Designing a nanobody against a DNA-binding protein

Target, a DNA-binding protein or one domain of it: MAETPDVRPVGDLPNEIGKTAARELSVHGITSLEQVARHSRKELLAIHGVGPKAVTILGEALAAQGLDYTGP

Starting nanobody, with sequential rather than antibody-style numbering: QVQLQESGGGLVQPGGSLTLSCAASGYTSSILATGWFRQAPGKENEGVAAIGKSISSGTYADSVKGRFTISRDNAKDTVYLRMNSLKPEDTAIYYCASTVPRNGGRGKWDYWGQGTQVTVSS

The predicted pose of the binder on its target:
């Protein structure tokens, strides 16, 4: 049974990446840290609205879950 | 190059509270995340909580959600674990650990403290 999604990530993407980055990631099918971990830093930086600050914060969130990006 | 020191462990009655501290020194600017882990006698090491350097909310094991809170004071390079509503099953040695950047691959917890004992005794 799936819960109805809140507009905020439920323990997945940190709010500190900002609403723009979260929206653009969602448009690209990236709504969880597991999905973030399937990409390199470069791939995320190429997304309009996803900047170096967001990629750095996502890296911190990945590390807290024992995960990492696929590469630079 | 990063040293971690836990403190704040002790003996507490069920239902009680403790706050653990994890003080970091050395090249602390390289830390991406800090986590708390625990190991009870005869059990595997389990993750309890973790928090990223720039993130205000932590992530938690299901067994501690709503009872434990992880927080960070970047000015002091210290991470805290506030433990409320403690139960006998929370008895363990608690370790803090930190991870630093790697080029690809799976994340690993690179640096570990020596541990602090928490005993919840009825």
């Amino acid at each position: 049974m799936a819960e109805t999604p809140d507009v905020r990530p439920v323990g997945d993407l940190p709010n500190e990446i900002g609403k723009t980055a979260a929206r653009e990631l969602s448009v690209h099918g990236i709504t969880s840290l597991e999905q973030v971990a399937r990409h390199s830093r470069k791939e995320l930086l190429a997304i309009h609205g996803v900047g170096p600050k967001a990629v750095t914060i996502l890296g911190e969130a990945l590390a807290a879950q024992g995960l990492d990006y696929t590469g630079p | 190059q990063v040293q971690l020191q836990e403190s704040g462990g002790g003996l507490v009655q069920p239902g009680g509270s403790l706050t653990l501290s994890c003080a970091a020194s050395g090249y602390t600017s390289s830390i991406l995340a800090t986590g708390w882990f625990r190991q009870a006698p005869g059990k595997e090491n389990e993750g309890v909580a973790a928090i990223g350097k720039s993130i205000s909310s932590g992530t938690y094991a299901d067994s501690v959600k709503g009872r434990f809170t992880i927080s960070r004071d970047n000015a002091k390079d210290t991470v805290y674990l506030r433990m409320n509503s403690l139960k006998p099953e929370d008895t363990a040695i608690y370790y803090c650990a930190s991870t630093v950047p790697r080029n690809g691959g799976r994340g690993k917890w690179d640096y570990w403290g020596q541990g602090t004992q928490v005993t919840v005794s009825s």

All structures and binding outcomes here are computed predictions, and none is measured in an experiment.

1. Problem: What does p.Thr99Val do in CDR3 of the starting nanobody? Solution: The mutant is predicted to bind more tightly and becomes the running best. Val99 rests on target Ala63 as threonine does, but has a methyl in place of the hydroxyl, which probably suits this nonpolar spot on the helix. Farther along the loop, Arg106 gains contact with target Asp68, including a hydrogen bond to its backbone.

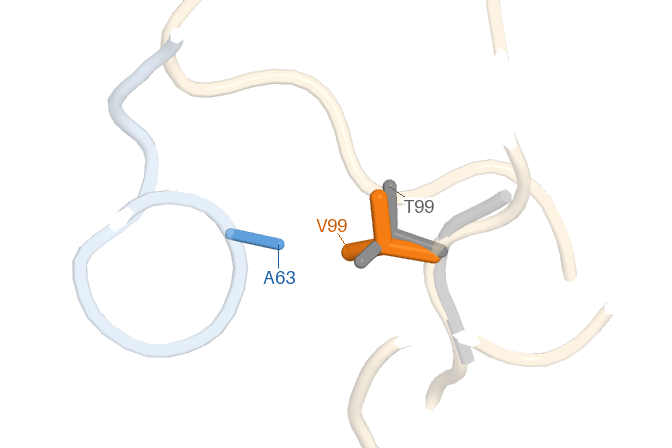
The p.Thr99Val replacement beside target Ala63, with the old side chain gray, the new one orange and the target's residues blue. Each close-up shows one of several predicted models, with close polar atoms joined by dashes; some don't hold up in repeat predictions, and the text doesn't count them.

2. Problem: With Val99 in place, how do p.Ile51Phe in CDR2 and p.Arg106Tyr in CDR3 fare together? Solution: This mutant ranks lower than the running best. Position 51 only grazes target Ala64 either way. Tyr106 stays against target Asp68 and reaches target Arg41, but lacks arginine's hydrogen bond to the backbone of target Ala37. The nanobody shifts, and its Gly107 loses a backbone hydrogen bond with target Gly66. Losing a positive charge near an aspartate may matter, though neither replacement is tested alone.

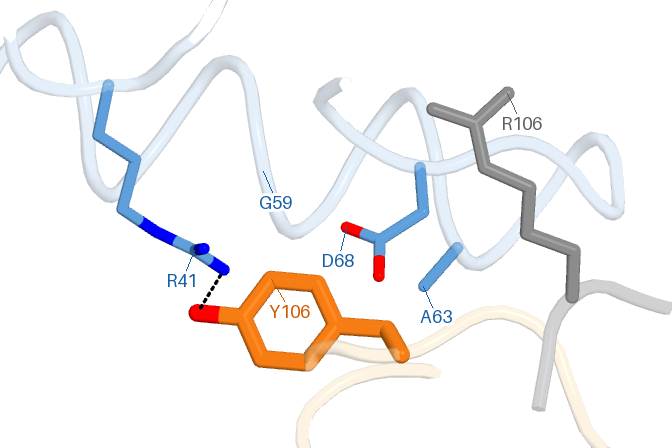
The p.Arg106Tyr replacement near target Arg41, Gly59, Ala63 and Asp68, with the old binder laid onto the new pose.

3. Problem: What happens when CDR2 takes p.Ser54Arg and p.Ile55Arg? Solution: Predicted binding is far worse, and the mutant has no reliable placement on the target. In the running best, Ser54 hydrogen-bonds to target Glu60, while Ile55 nestles among target Pro14, Glu16, Ile57, Glu60 and Ala61. Arginines might seem a match for those glutamates, but their length probably fits poorly in a site filled by a small polar residue and a compact hydrophobic one.

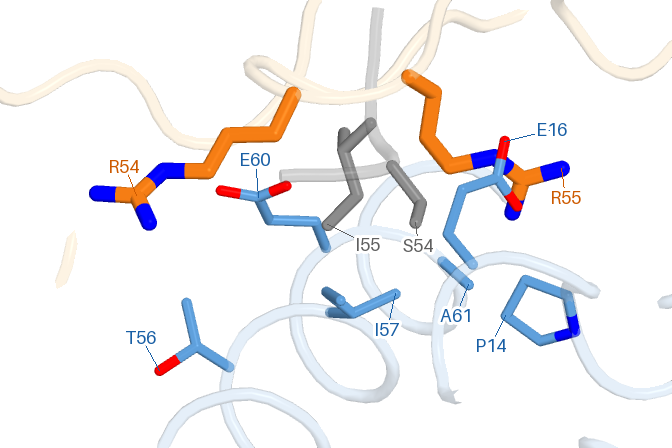
The p.Ser54Arg and p.Ile55Arg replacements with target Pro14, Glu16, Thr56, Ile57, Glu60 and Ala61.

4. Problem: What is the effect of p.Gly107Leu in CDR3? Solution: The mutant is predicted to bind more weakly. Leu107 lies against target Asp68 and makes a backbone hydrogen bond to it, replacing glycine's bond with target Gly66. As the nanobody moves, its Thr59 settles against target Gln65, but its Leu32 leaves target Ala63 and Arg106 loses its bond to the backbone of target Asp68. In this loop, the leucine seems to cost more than it adds.

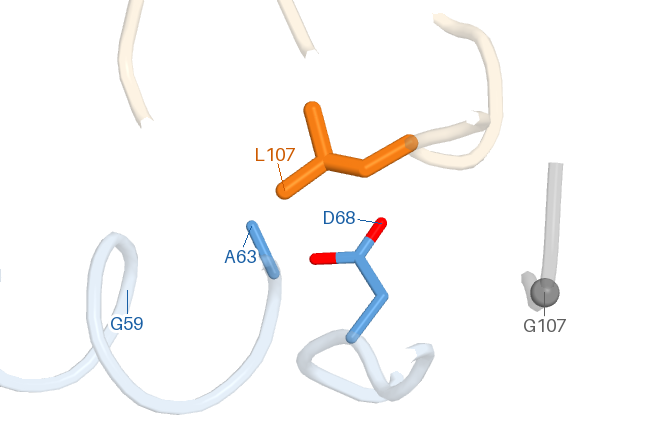
The p.Gly107Leu replacement near target Gly59, Ala63 and Asp68, with the old binder laid onto the new pose.

5. Problem: How does the nanobody respond to p.Ile55Phe with p.Val99Glu? Solution: It ranks far lower, and its position on the target becomes uncertain. An aromatic ring may be too broad for the place Ile55 occupies beside target Pro14 and Ile57. Glutamate would also put a charge where Val99 meets the methyl of target Ala63. Either could explain the drop.

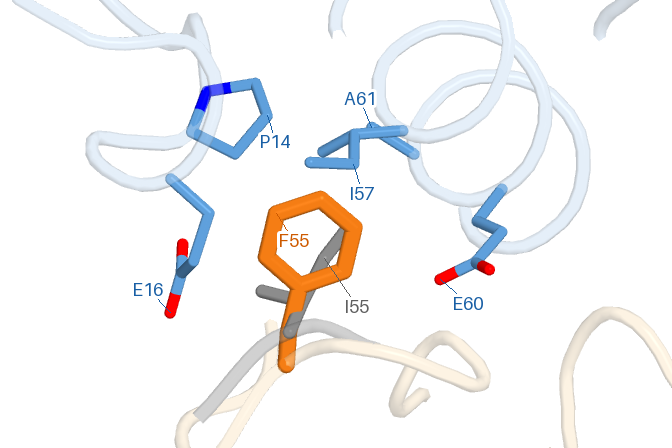
The p.Ile55Phe replacement, laid onto the earlier pose, with target Pro14, Glu16, Ile57, Glu60 and Ala61.

6. Problem: What follows from p.Gly52Asp in CDR2 and p.Arg106Gln in CDR3? Solution: The mutant is predicted to bind much more weakly, with no trustworthy model of the complex. Gly52 sits at the edge of contact with target Glu60 and Ala64, so an aspartate could bring both crowding and charge repulsion. Glutamine, shorter than arginine and neutral, may fail to keep Arg106's bonds to the backbone of target Ala37 and Asp68.

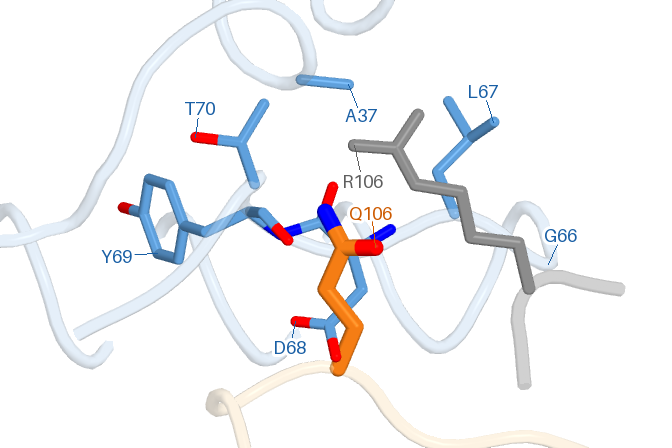
The p.Arg106Gln replacement, laid onto the earlier pose, with target Ala37 and the stretch from Gly66 to Thr70.

7. Problem: Where do p.Ala50Val and p.Ser56Ala, both in CDR2, leave the design? Solution: They leave it ranked far below the running best, without a dependable binding position. Ala50 touches target Ala64, and valine may be too bulky for that close approach. Ser56 hydrogen-bonds to target Glu16 through backbone and side chain, and alanine removes the hydroxyl. The share of each replacement is unknown.

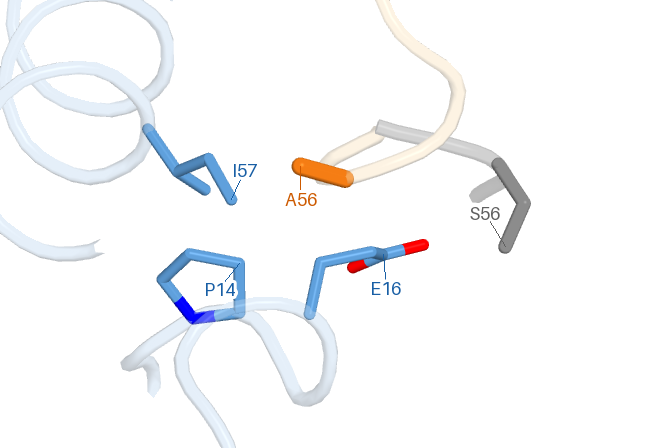
The p.Ser56Ala replacement, laid onto the earlier pose, with target Pro14, Glu16 and Ile57.

8. Problem: How does CDR2 fare with p.Lys53Asn and p.Ile55Thr? Solution: This pair is predicted to bind far worse, and the docking is unresolved. Lys53 bonds to target Glu60 through its backbone, which asparagine could in principle also do. That makes Thr55 the likelier cause, since it keeps isoleucine's branching but offers less nonpolar surface to target Pro14, Ile57 and Ala61.

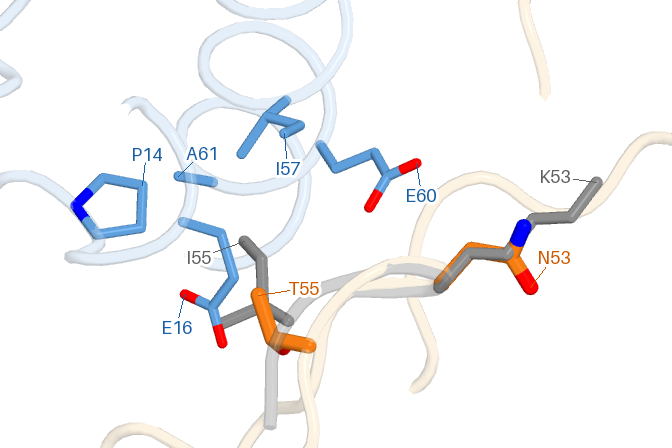
The p.Lys53Asn and p.Ile55Thr replacements, laid onto the earlier pose, with target Pro14, Glu16, Ile57, Glu60 and Ala61.

9. Problem: What comes of p.Thr59Leu in CDR2 with p.Arg102Tyr in CDR3? Solution: The ranking falls sharply, and no convincing arrangement of the complex emerges. In the running best, Thr59 hydrogen-bonds to target Gln65, which a leucine side chain cannot do. Arg102 only brushes target Asp68, so its contacts say little about what tyrosine contributes.

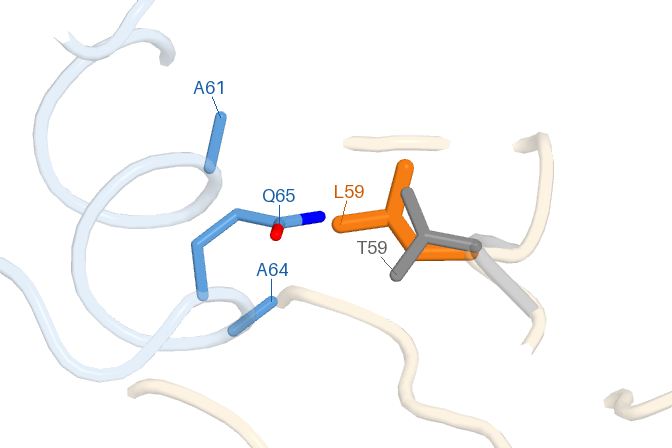
The p.Thr59Leu replacement, laid onto the earlier pose, with target Ala61, Ala64 and Gln65.

10. Problem: What does p.Ser54Ala do on its own? Solution: The mutant is predicted to bind far more weakly, and its placement is no longer reliable. Ser54 bonds to target Glu60 through both its backbone and its hydroxyl. Alanine removes only the hydroxyl, which suggests that a side-chain hydrogen bond to this glutamate is central to the interface.

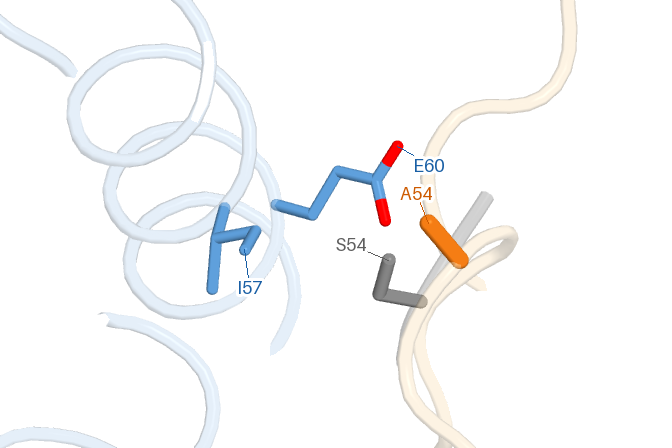
The p.Ser54Ala replacement beside target Ile57 and Glu60.

11. Problem: And what about p.Ser54Asn at the same position? Solution: Predicted binding is essentially unchanged, and the running best keeps its serine. Asn54 preserves the backbone and side-chain bonds to target Glu60 and also leans against it, while the nanobody shifts and its Ile55 loses touch with target Glu16. Set beside the alanine result, this points to a need for a hydrogen-bond donor at position 54.

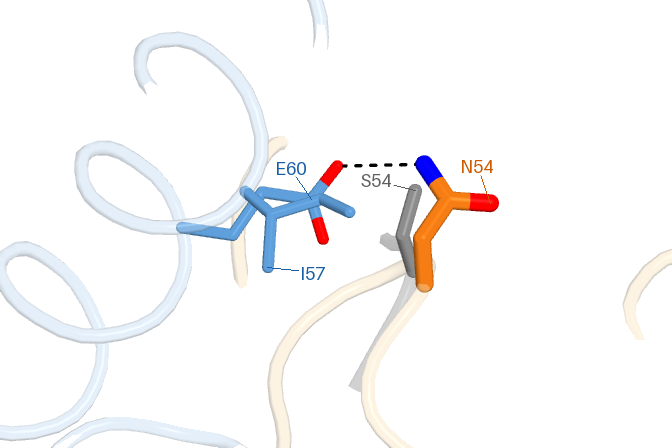
The p.Ser54Asn replacement beside target Ile57 and Glu60.

12. Problem: What do p.Lys53Arg and p.Ser54Pro do together? Solution: The mutant ranks far lower and cannot be placed with confidence. Arginine keeps the charge and backbone of Lys53. Proline has neither a hydroxyl nor a backbone NH to offer target Glu60, and it constrains the loop, so it is the more probable cause.

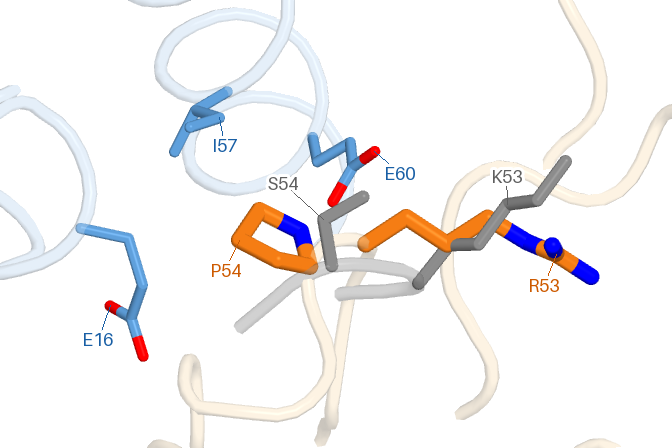
The p.Lys53Arg and p.Ser54Pro replacements, laid onto the earlier pose, with target Glu16, Ile57 and Glu60.

13. Problem: How does p.Ile55Leu fare alongside p.Gly107Asn? Solution: The combination is predicted to bind worse, and its orientation on the target is in doubt. Leucine matches isoleucine in size but branches farther out, which may alter the fit against target Pro14 and Ile57. Asparagine could also disturb the backbone bond between Gly107 and target Gly66. The two effects cannot be separated.

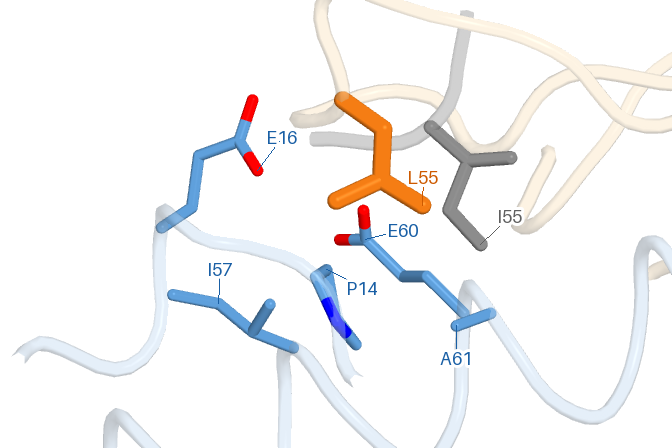
The p.Ile55Leu replacement with target Pro14, Glu16, Ile57, Glu60 and Ala61.

14. Problem: What happens when p.Gly104Asn accompanies p.Gly107Leu in CDR3? Solution: The mutant is predicted to bind better and takes over as the running best. In a shifted pose, Leu107 gives up glycine's bond with target Gly66, lies across target Gly59, Ala63, Asp68 and Tyr69, and makes a backbone bond to that aspartate. The nanobody's Arg106 forms a salt bridge with target Asp68, and its Gly105 backbone bonds to target Arg41. In CDR1, Leu32 moves from target Ala63 to Glu60, and Ala33 leaves target Ala63 and Ala64. Leu107 alone ranks lower in mutant 4, so Asn104 makes the difference here despite having no lasting contact, perhaps by changing the loop's shape.

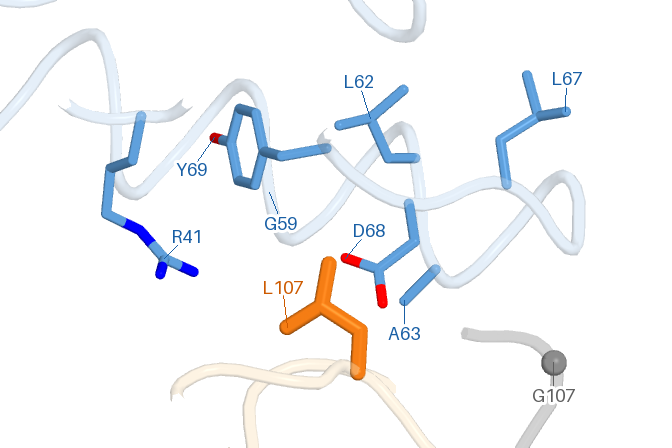
The p.Gly107Leu replacement near target Arg41, Gly59, Leu62, Ala63 and Leu67 to Tyr69, with the old binder laid onto the new pose.

15. Problem: On this background, what do p.Ser54Asn and p.Leu107Ile do? Solution: The mutant is predicted to bind much worse, with no well-defined complex. Asn54 makes little difference in mutant 11, so suspicion falls on Ile107, although the background has since changed. Its branching close to the backbone may prevent the fit that leucine finds against target Gly59, Ala63, Asp68 and Tyr69.

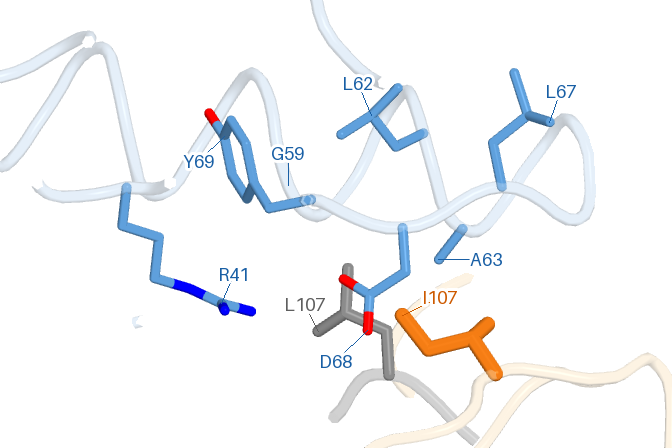
The p.Leu107Ile replacement with target Arg41, Gly59, Leu62, Ala63 and Leu67 to Tyr69.

16. Problem: What is the result of p.Lys53His in CDR2 with p.Asn103Pro in CDR3? Solution: This mutant ranks higher, and both replacements join the running best. His53 keeps the backbone bond to target Glu60, and position 103 has no persistent contact before or after. The nanobody's Leu107 now also reaches target Leu62. Proline may steady the loop, but the contacts do not show which replacement helps.

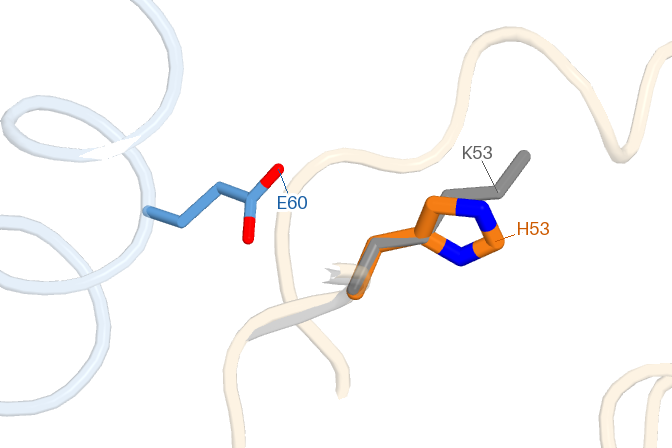
The p.Lys53His replacement beside target Glu60, with the old binder laid onto the new pose.

17. Problem: How does CDR3 respond to p.Arg102Pro and p.Asn104Gly? Solution: The mutant is predicted to bind more tightly and becomes the running best. Position 102 makes no sustained contact as arginine or proline. Asn104 only skims target Pro72, whereas the restored Gly104 makes a backbone hydrogen bond to target Arg41. The adjacent prolines may now shape the loop while glycine lets it turn toward that arginine, though neither replacement is isolated.

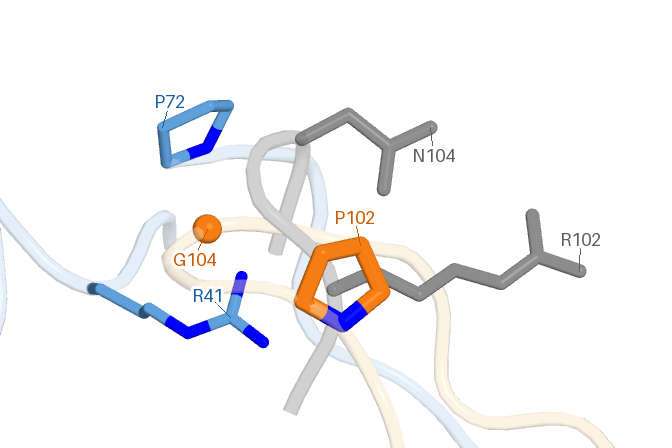
The p.Arg102Pro and p.Asn104Gly replacements with target Arg41 and Pro72.

The best design overall is mutant 17, which carries p.Lys53His, p.Thr99Val, p.Arg102Pro, p.Asn103Pro and p.Gly107Leu. It is predicted to bind far better than the starting nanobody, with a confidently modelled interface.

Final nanobody: QVQLQESGGGLVQPGGSLTLSCAASGYTSSILATGWFRQAPGKENEGVAAIGHSISSGTYADSVKGRFTISRDNAKDTVYLRMNSLKPEDTAIYYCASVVPPPGGRLKWDYWGQGTQVTVSS

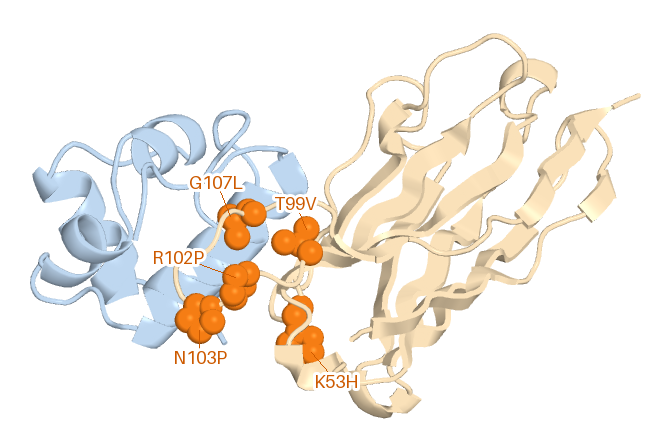
The whole final complex, with the target pale blue, the binder pale orange and the side chains that differ from the start as orange spheres.

What does this target want from a binder? In CDR2, the predictions favor a small hydrogen-bond donor at position 54 for target Glu60: serine, or asparagine in the one background where it is tried alone. They also favor keeping Ile55 against target Pro14, Ile57 and Ala61, Ser56 bonded to target Glu16, and a small Ala50 against target Ala64, although these positions are only changed in pairs. His53 reaches target Glu60 through its backbone, and Leu32 of CDR1 rests against the same glutamate.

In CDR3, the predictions favor nonpolar Val99 on target Ala63, Arg106 paired with target Asp68 and bonded to the backbone of Tyr69 and Thr70, and Leu107 lying among target Gly59, Leu62, Ala63 and Tyr69. That leucine is favored only with accompanying changes to the loop, which in the final design has prolines at 102 and 103, followed by glycines whose backbones meet target Arg41.

The clearest thing to avoid is removing the side-chain donor at position 54. With less certainty, the predictions also argue against extra bulk at 50 or 52, a negative charge at 52 or 99, losing the hydroxyl at 56 or 59, and giving up Arg106. Even swaps between leucine and isoleucine, at 55 or 107, appear only in mutants that rank lower.